The target was a DUF6318 domain-containing protein from Cellulomonas flavigena.

Target sequence: MSSSTAEGAAATAEFFMTDLYPHIYRTGDLTEWDVLSSPDCTFCNNMRSKITEMLAAEERVEAGAMSASNTATTEQREGTWYLVSTRLSQEDSTRIDSSGTPVSTTPGGTVDALIALSWDGGWHVDEVELTPAGA

Starting minibinder: SFEFIEEILEALKNGEITIEELFERYKEAGKVEELFSAFADYLRSLAESPEVRKTFGKYSVPFAKLHLLAKEHLEYPEAQEVLDALDEVIDRLN

In silico complex, binder last:
């Protein structure tokens, strides 16, 4: 019983954004995303909608690897509520139709992220805010 | 009164204003105490509301930013009221 720490919050936020976010675009599989997503998370629901539209179009996204740097965590309320800040860098990505034909490309980029998390025996992503990274 | 606070929360959520810009506007007007008191009143009302979970999810990042702002400005007793009211909201979620 040790997951409700600042380190646990940071690890969960990074996993959600660097592993699950590209995974749902690559596969359309929302299973793990939905486990962590709070029902009232606007960002989480918007992404679910985007994946649903992608699946309806029989498309997937290739590449677009995501990495995190400069992660810091604030304990809003110790053990229960955390705010994680991190810088996310994403590689170029390509949307591909069911035939494997590229239909669009999205240049990579860097954003700053704030991820609100809560703990009730498991982690929940309550909201994500992305802003363009300042240079 | 609460419509005004929700307009501010929407503006924070949409990026139309930052929490720092909001604070500076109220500080220049000499109304920081009023701002913190209004947020505290809103949050205490939210803590008693059947909408507490939905509203907290909707505004969780603005509330987290407000929490950080209040902790930075404890020279205002009303900032402590904001922190206490946020604790009440969080308690209600569990």
């Amino acid at each position: 019983m040790s997951s409700s720490t600042a380190e646990g919050a940071a690890a969960t936020a990074e996993f959600f954004m660097t592993d699950l976010y590209p995974h749902i675009y690559r596969t359309g599989d929302l299973t793990e995303w939905d486990v962590l997503s709070s029902p009232d998370c606007t960002f989480c629901n918007n992404m679910r909608s985007k994946i649903t539209e992608m699946l309806a179009a029989e498309e997937r996204v290739e590449a677009g690897a995501m990495s995190a740097s400069n992660t810091a965590t604030t304990e809003q309320r110790e053990g229960t509520w955390y705010l994680v800040s991190t810088r996310l860098s994403q590689e170029d990505s390509t949307r591909i139709d069911s035939s494997g034909t590229p239909v669009s490309t999205t240049p990579g980029g860097t954003v700053d992220a704030l991820i609100a998390l809560s703990w009730d025996g498991g982690w929940h992503v309550d909201e994500v805010e992305l802003t363009p990274a300042g240079a | 009164s609460f419509e005004f606070i929700e307009e501010i929360l929407e503006a924070l959520k949409n990026g139309e204003i930052t929490i720092e810009e909001l604070f500076e506007r109220y500080k220049e007007a000499g109304k920081v105490e009023e701002l913190f008191s209004a947020f505290a009143d809103y949050l205490r009302s939210l803590a008693e509301s059947p909408e507490v979970r939905k509203t907290f999810g909707k505004y969780s990042v603005p509330f987290a930013k407000l929490h950080l702002l209040a902790k930075e400005h404890l020279e205002y007793p009303e900032a402590q009221e904001v922190l206490d009211a946020l604790d009440e909201v969080i308690d209600r979620l569990n």

Every structure and outcome here was computed, so all claims about binding are predictions rather than measurements.

The first mutant made the swaps K65R+H67I in the binder. K65 formed a salt bridge with the target's E129, while H67 hydrogen-bonded to its Q76 and lay against its W81. The mutant ranked worse than the start, which remained the working design. It could not be placed reliably on the target. Isoleucine cannot make histidine's side-chain hydrogen bonds, but either swap may have been responsible.

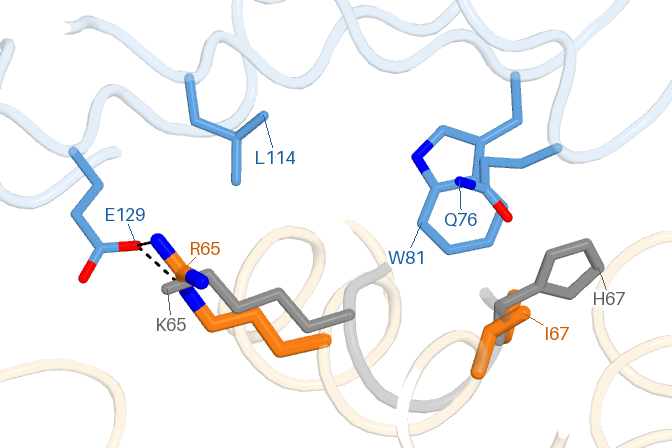
H67I and K65R near target Q76, W81, L114 and E129, with old side chains gray, new ones orange and target residues blue. In every panel, a dashed line is a polar contact in that particular model; the discussion ignores those that don't recur across predictions.

Next came R53E, in the binder's fourth helix, where the arginine grazed the target's D40. This mutant underperformed in silico. Its docking was uncertain, possibly because the swap put a negative charge near an aspartate.

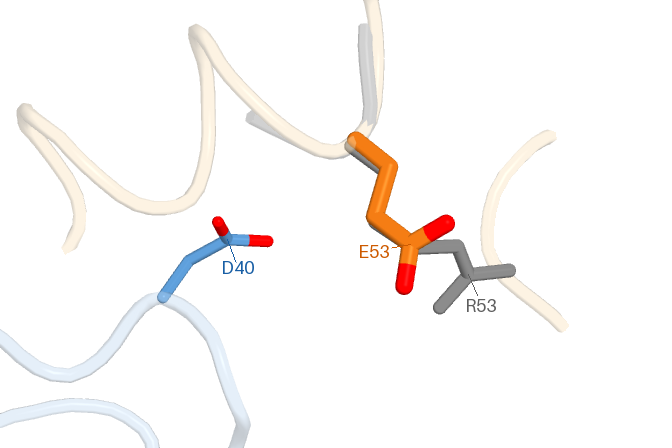
R53E laid onto the earlier design's pose, beside target D40.

K13Y+K54R changed a first-helix lysine that hydrogen-bonded to target T42 and a fourth-helix lysine that just reached target D40. The pair ranked about level with the working design and was not kept. Y13 only brushed the target's T42 and E127, while R54 settled against D40, so a loss and a gain may have cancelled.

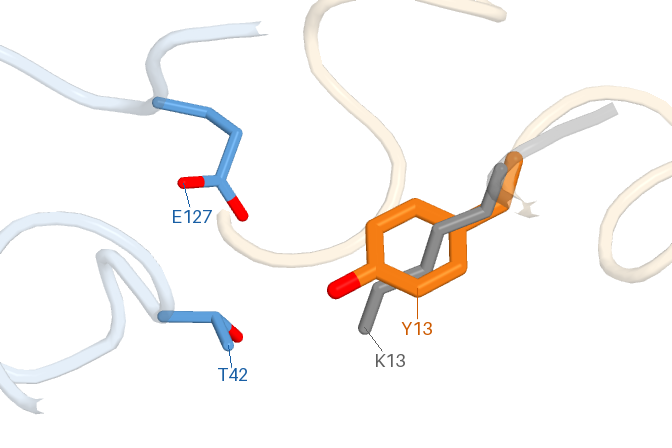
K13Y beside target T42 and E127.

In the fifth helix, I90L altered a residue resting on the target's R77 and W81. The mutant scored far above the start and became the working design. Leucine kept the same partners; elsewhere, binder K13 gained a salt bridge to target E127, and binder L68 left target T74. These contacts do not readily explain so large a gain, though leucine, branching farther from the backbone, may suit the helix better.

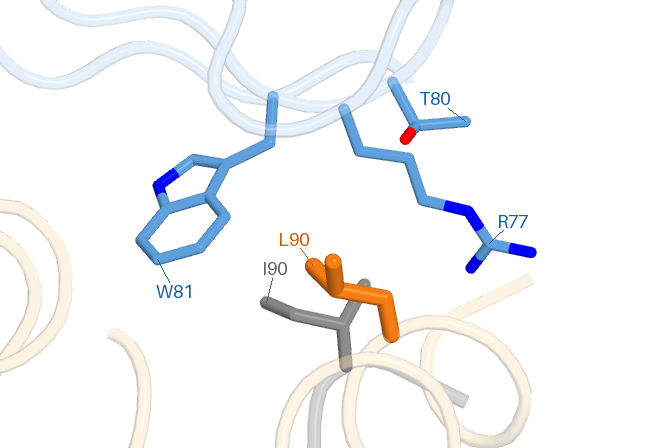
I90L among target R77, T80 and W81.

A64L replaced a fourth-helix alanine that nestled among target Q76, W81 and L83, with a backbone hydrogen bond to Q76. It was a far poorer predicted binder than the working design. No dependable complex emerged, suggesting that a bulky, wholly nonpolar side chain fitted badly beside the polar Q76.

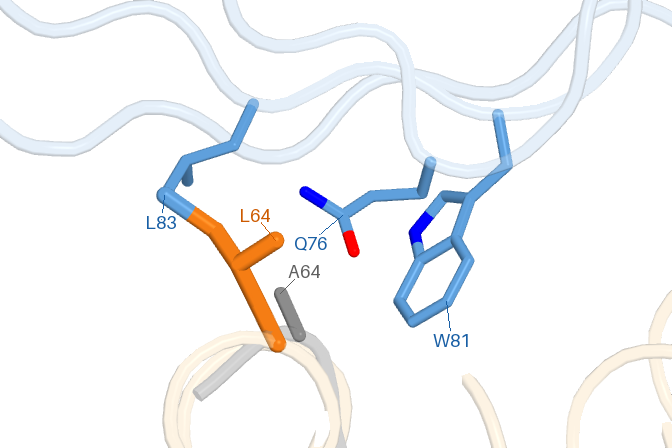
A64L among target Q76, W81 and L83.

L12D+H67Y paired a swap at a first-helix leucine, scarcely in contact with target E129, with another at the histidine on target Q76 and W81. The combination ranked far worse. D12 brought a like charge close to E129. Y67 kept the packing and the hydrogen bond to Q76's backbone but lost the one to its side chain. Either change could have been costly.

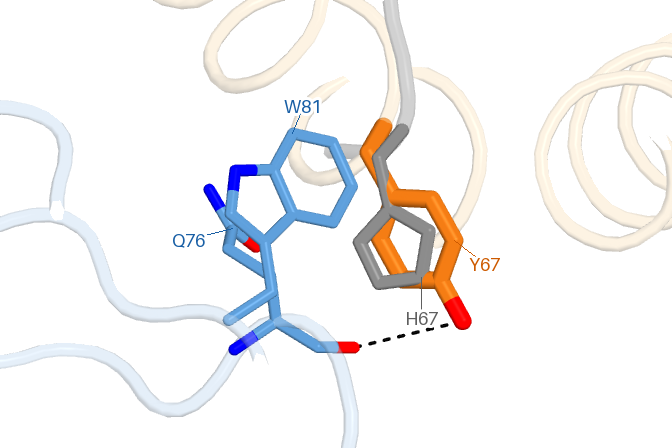
H67Y against target Q76 and W81.

F56L+K58P lay in the fourth helix, where F56 leaned on target W81 and K58 skimmed target D40 and E127. This mutant was predicted to bind far more weakly. L56 had no lasting contact, P58 stayed peripheral, and binder K13 lost its salt bridge to E127. Lost aromatic packing and proline's strain on a helix were both plausible causes.

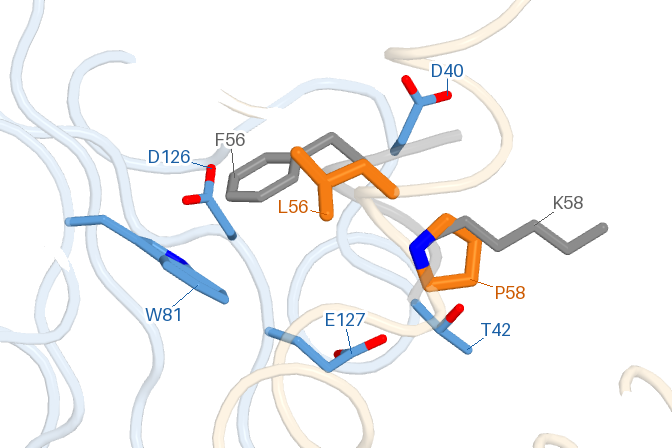
K58P and F56L with target D40, T42, W81, D126 and E127.

G57V added a side chain to a fourth-helix glycine that hardly reached the target's D40, D126 and E127. It outperformed the working design in silico by a wide margin and was carried forward alongside I90L. Valine packed against S38 and D40 in a target loop and D126 in a target strand. It probably filled vacant space, and replacing glycine may also have steadied the helix.

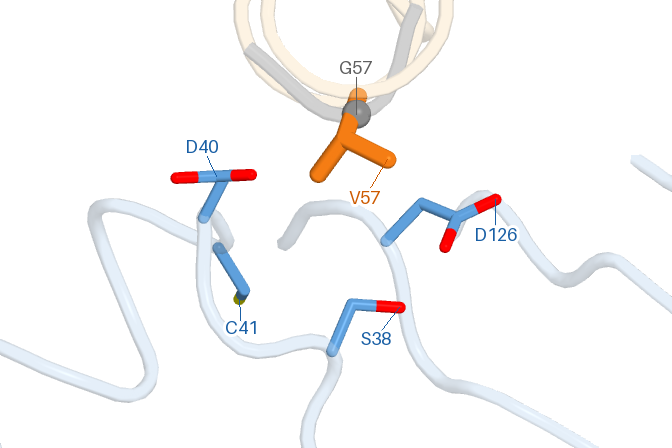
G57V with target S38, D40, C41 and D126.

F56L was then tried alone, again removing the ring that lay on target W81. It scored far below the new working design. Leucine still reached W81, but binder H67 no longer did, and binder V57 and L68 slipped off target S38 and Q76, respectively. The phenylalanine seemed to help seat the whole helix.

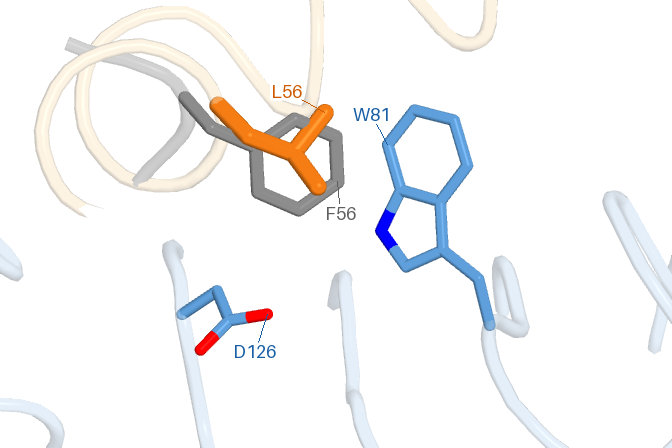
F56L near target W81 and D126.

L12D also returned alone, at the leucine on the fringe of target E129. The ranking was essentially unchanged, and the swap was left behind. The like charges again sat close, while new contacts included a salt bridge from binder D87 to target R77. This tolerance pointed toward H67Y as the trouble in the earlier pair, although the working design had since changed.

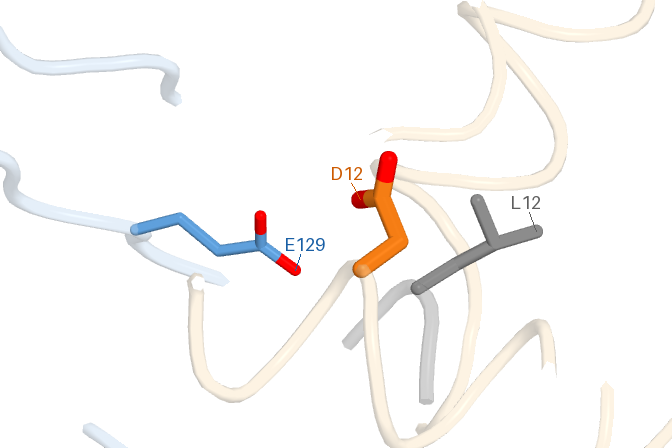
L12D beside target E129.

K54N+S60D changed two fourth-helix residues: a lysine now resting on target D40, and a serine lightly touching target W81, A116, D126 and E127. The result was a far poorer predicted binder. No convincing pose was found. Removing a positive charge and adding a negative one probably clashed with this acidic patch, though the effects were not separated.

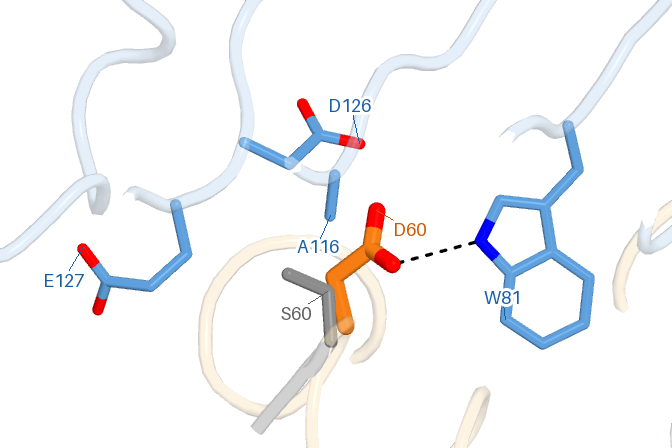
S60D near target W81, A116, D126 and E127.

In K13H+L68I, the outgoing lysine had hydrogen-bonded to target T42 and paired with target E127, and the fourth-helix leucine had lain across target T74 and Q76. The mutant ranked better, and both swaps joined the working design. H13 only grazed the lysine's partners, while I68 kept the leucine's. The lysine's bonds were apparently dispensable, but the contacts did not reveal which swap helped or why.

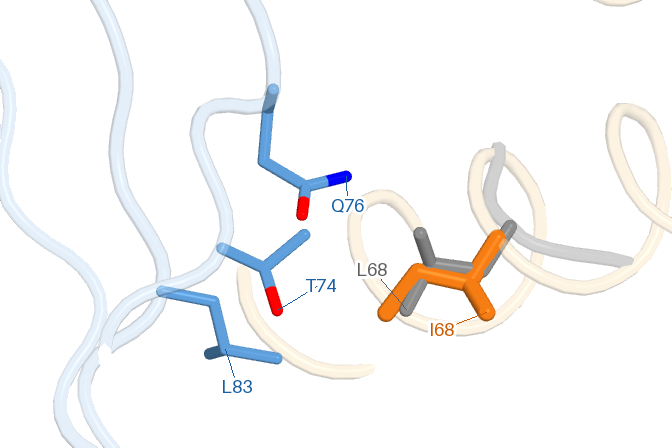
L68I with target T74, Q76 and L83.

L90Y revisited the leucine on target R77 and W81. It scored about the same, so leucine stayed. Tyrosine also reached target Q76, but binder F63 came off W81 and binder A64 lost its backbone hydrogen bond. The larger ring may have traded some contacts for others.

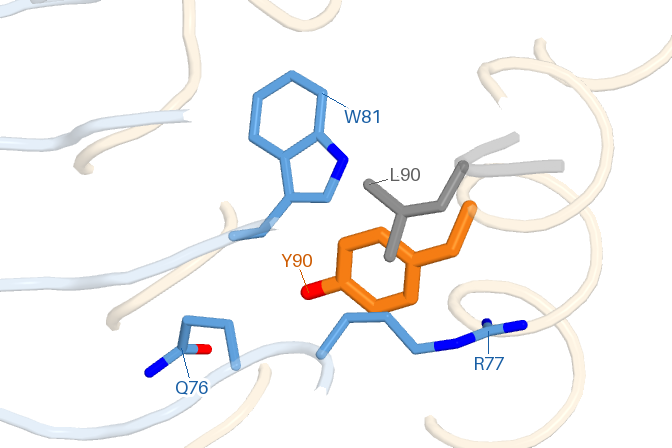
L90Y against target Q76, R77 and W81.

F56M put a flexible chain in place of the phenylalanine on target W81. This mutant was predicted to bind more weakly. Methionine still met W81, but binder V57 lost target S38 and binder I68 lost target Q76. As with leucine, a nonpolar chain seemed an incomplete substitute for a flat ring.

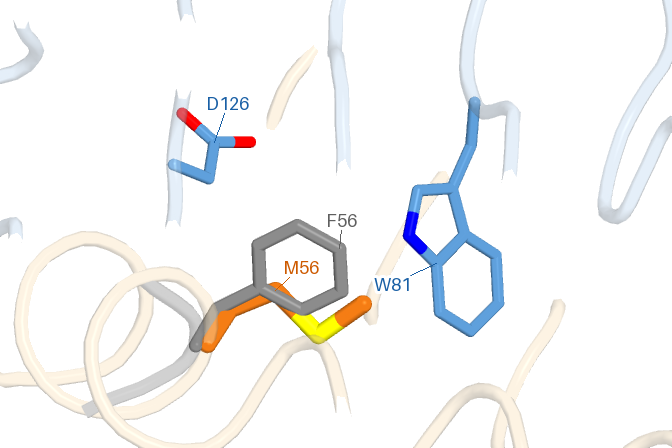
F56M near target W81 and D126.

V57A+I68V trimmed the valine on target S38, D40 and D126 and the isoleucine on target T74 and Q76. The pair underperformed heavily in silico. Both shorter side chains made only glancing contact, so lost packing was the likely cause, with each swap's share unknown.

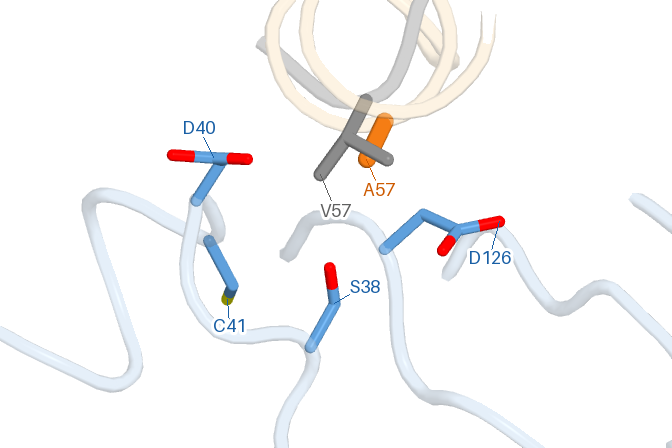
V57A with target S38, D40, C41 and D126.

A64N introduced an amide where alanine sat among target Q76, W81 and L83. It ranked on a par with the working design and was not adopted. Asparagine kept those contacts and added a hydrogen bond to Q76, while binder H67 lost its bond to that residue's backbone. Polarity may have let it fit where the similarly sized leucine had not.

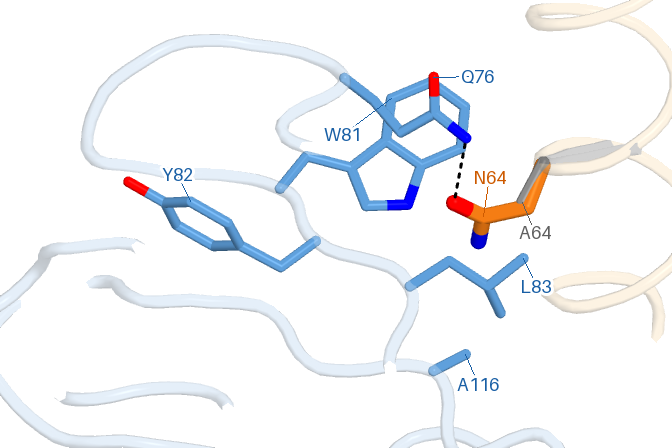
A64N among target Q76, W81, Y82, L83 and A116.

A64R placed a long, charged side chain at that same site by target Q76, W81 and L83. It scored far below the working design. Arginine reached target A116, hydrogen-bonded to the target's backbone at Y82 and L117, and formed a salt bridge with its D126. Yet binder V57, F63 and I68 each lost packing, suggesting that making room for it disturbed the surrounding fit.

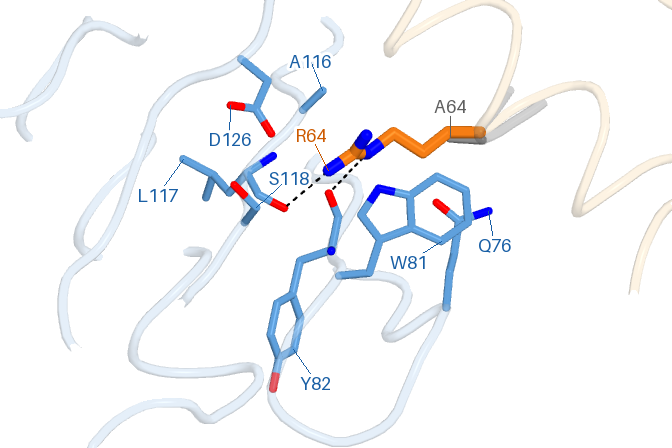
A64R among target Q76, W81, Y82, A116, L117, S118 and D126.

V57Y enlarged the residue lying against target S38, D40 and D126. The mutant ranked far worse. Tyrosine held only D126, and binder I68 left target Q76, although binder S60 gained hydrogen bonds to target W81 and D126. The ring was probably too large for the space valine had filled.

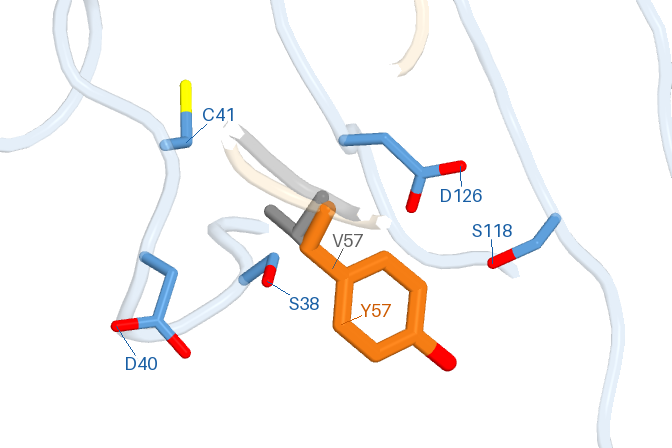
V57Y with target S38, D40, C41, S118 and D126.

The best design overall carried K13H+G57V+L68I+I90L. It ranked far better than the start, and its interface was predicted with confidence.

Final sequence: SFEFIEEILEALHNGEITIEELFERYKEAGKVEELFSAFADYLRSLAESPEVRKTFVKYSVPFAKLHILAKEHLEYPEAQEVLDALDEVLDRLN

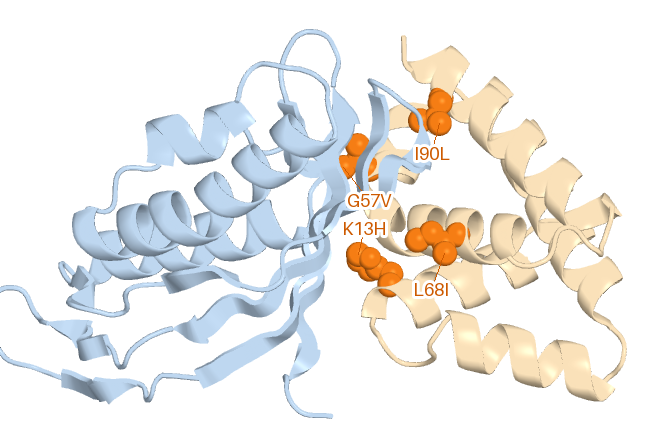
The whole final complex, with the target pale blue, the binder pale orange and side chains that differ from the start as orange spheres.

The predictions favored a binder whose fourth and fifth helices gathered around the target's W81, using F56, F63, A64, H67 and L90. Binder position 56 did best with an aromatic ring, and position 90 with leucine or tyrosine rather than isoleucine. Position 64 suited alanine and tolerated asparagine, while position 57 favored a compact valine against target S38, D40 and D126. Around target Q76, a hydrogen-bonding histidine at 67 and isoleucine at 68 looked preferable, though only paired swaps tested them. The final model also had binder V61 against target L114, E127 and E129, and salt bridges from binder K65 and D91 to target E129 and R77, respectively, none of them tested alone.

The predictions disfavored leucine or methionine at binder position 56, tyrosine at 57, leucine or arginine at 64, and added negative charge on the fourth helix near the target's D40, and perhaps near its D126 and E127. Extra polar bonds brought no predicted advantage when they came at the expense of nearby packing.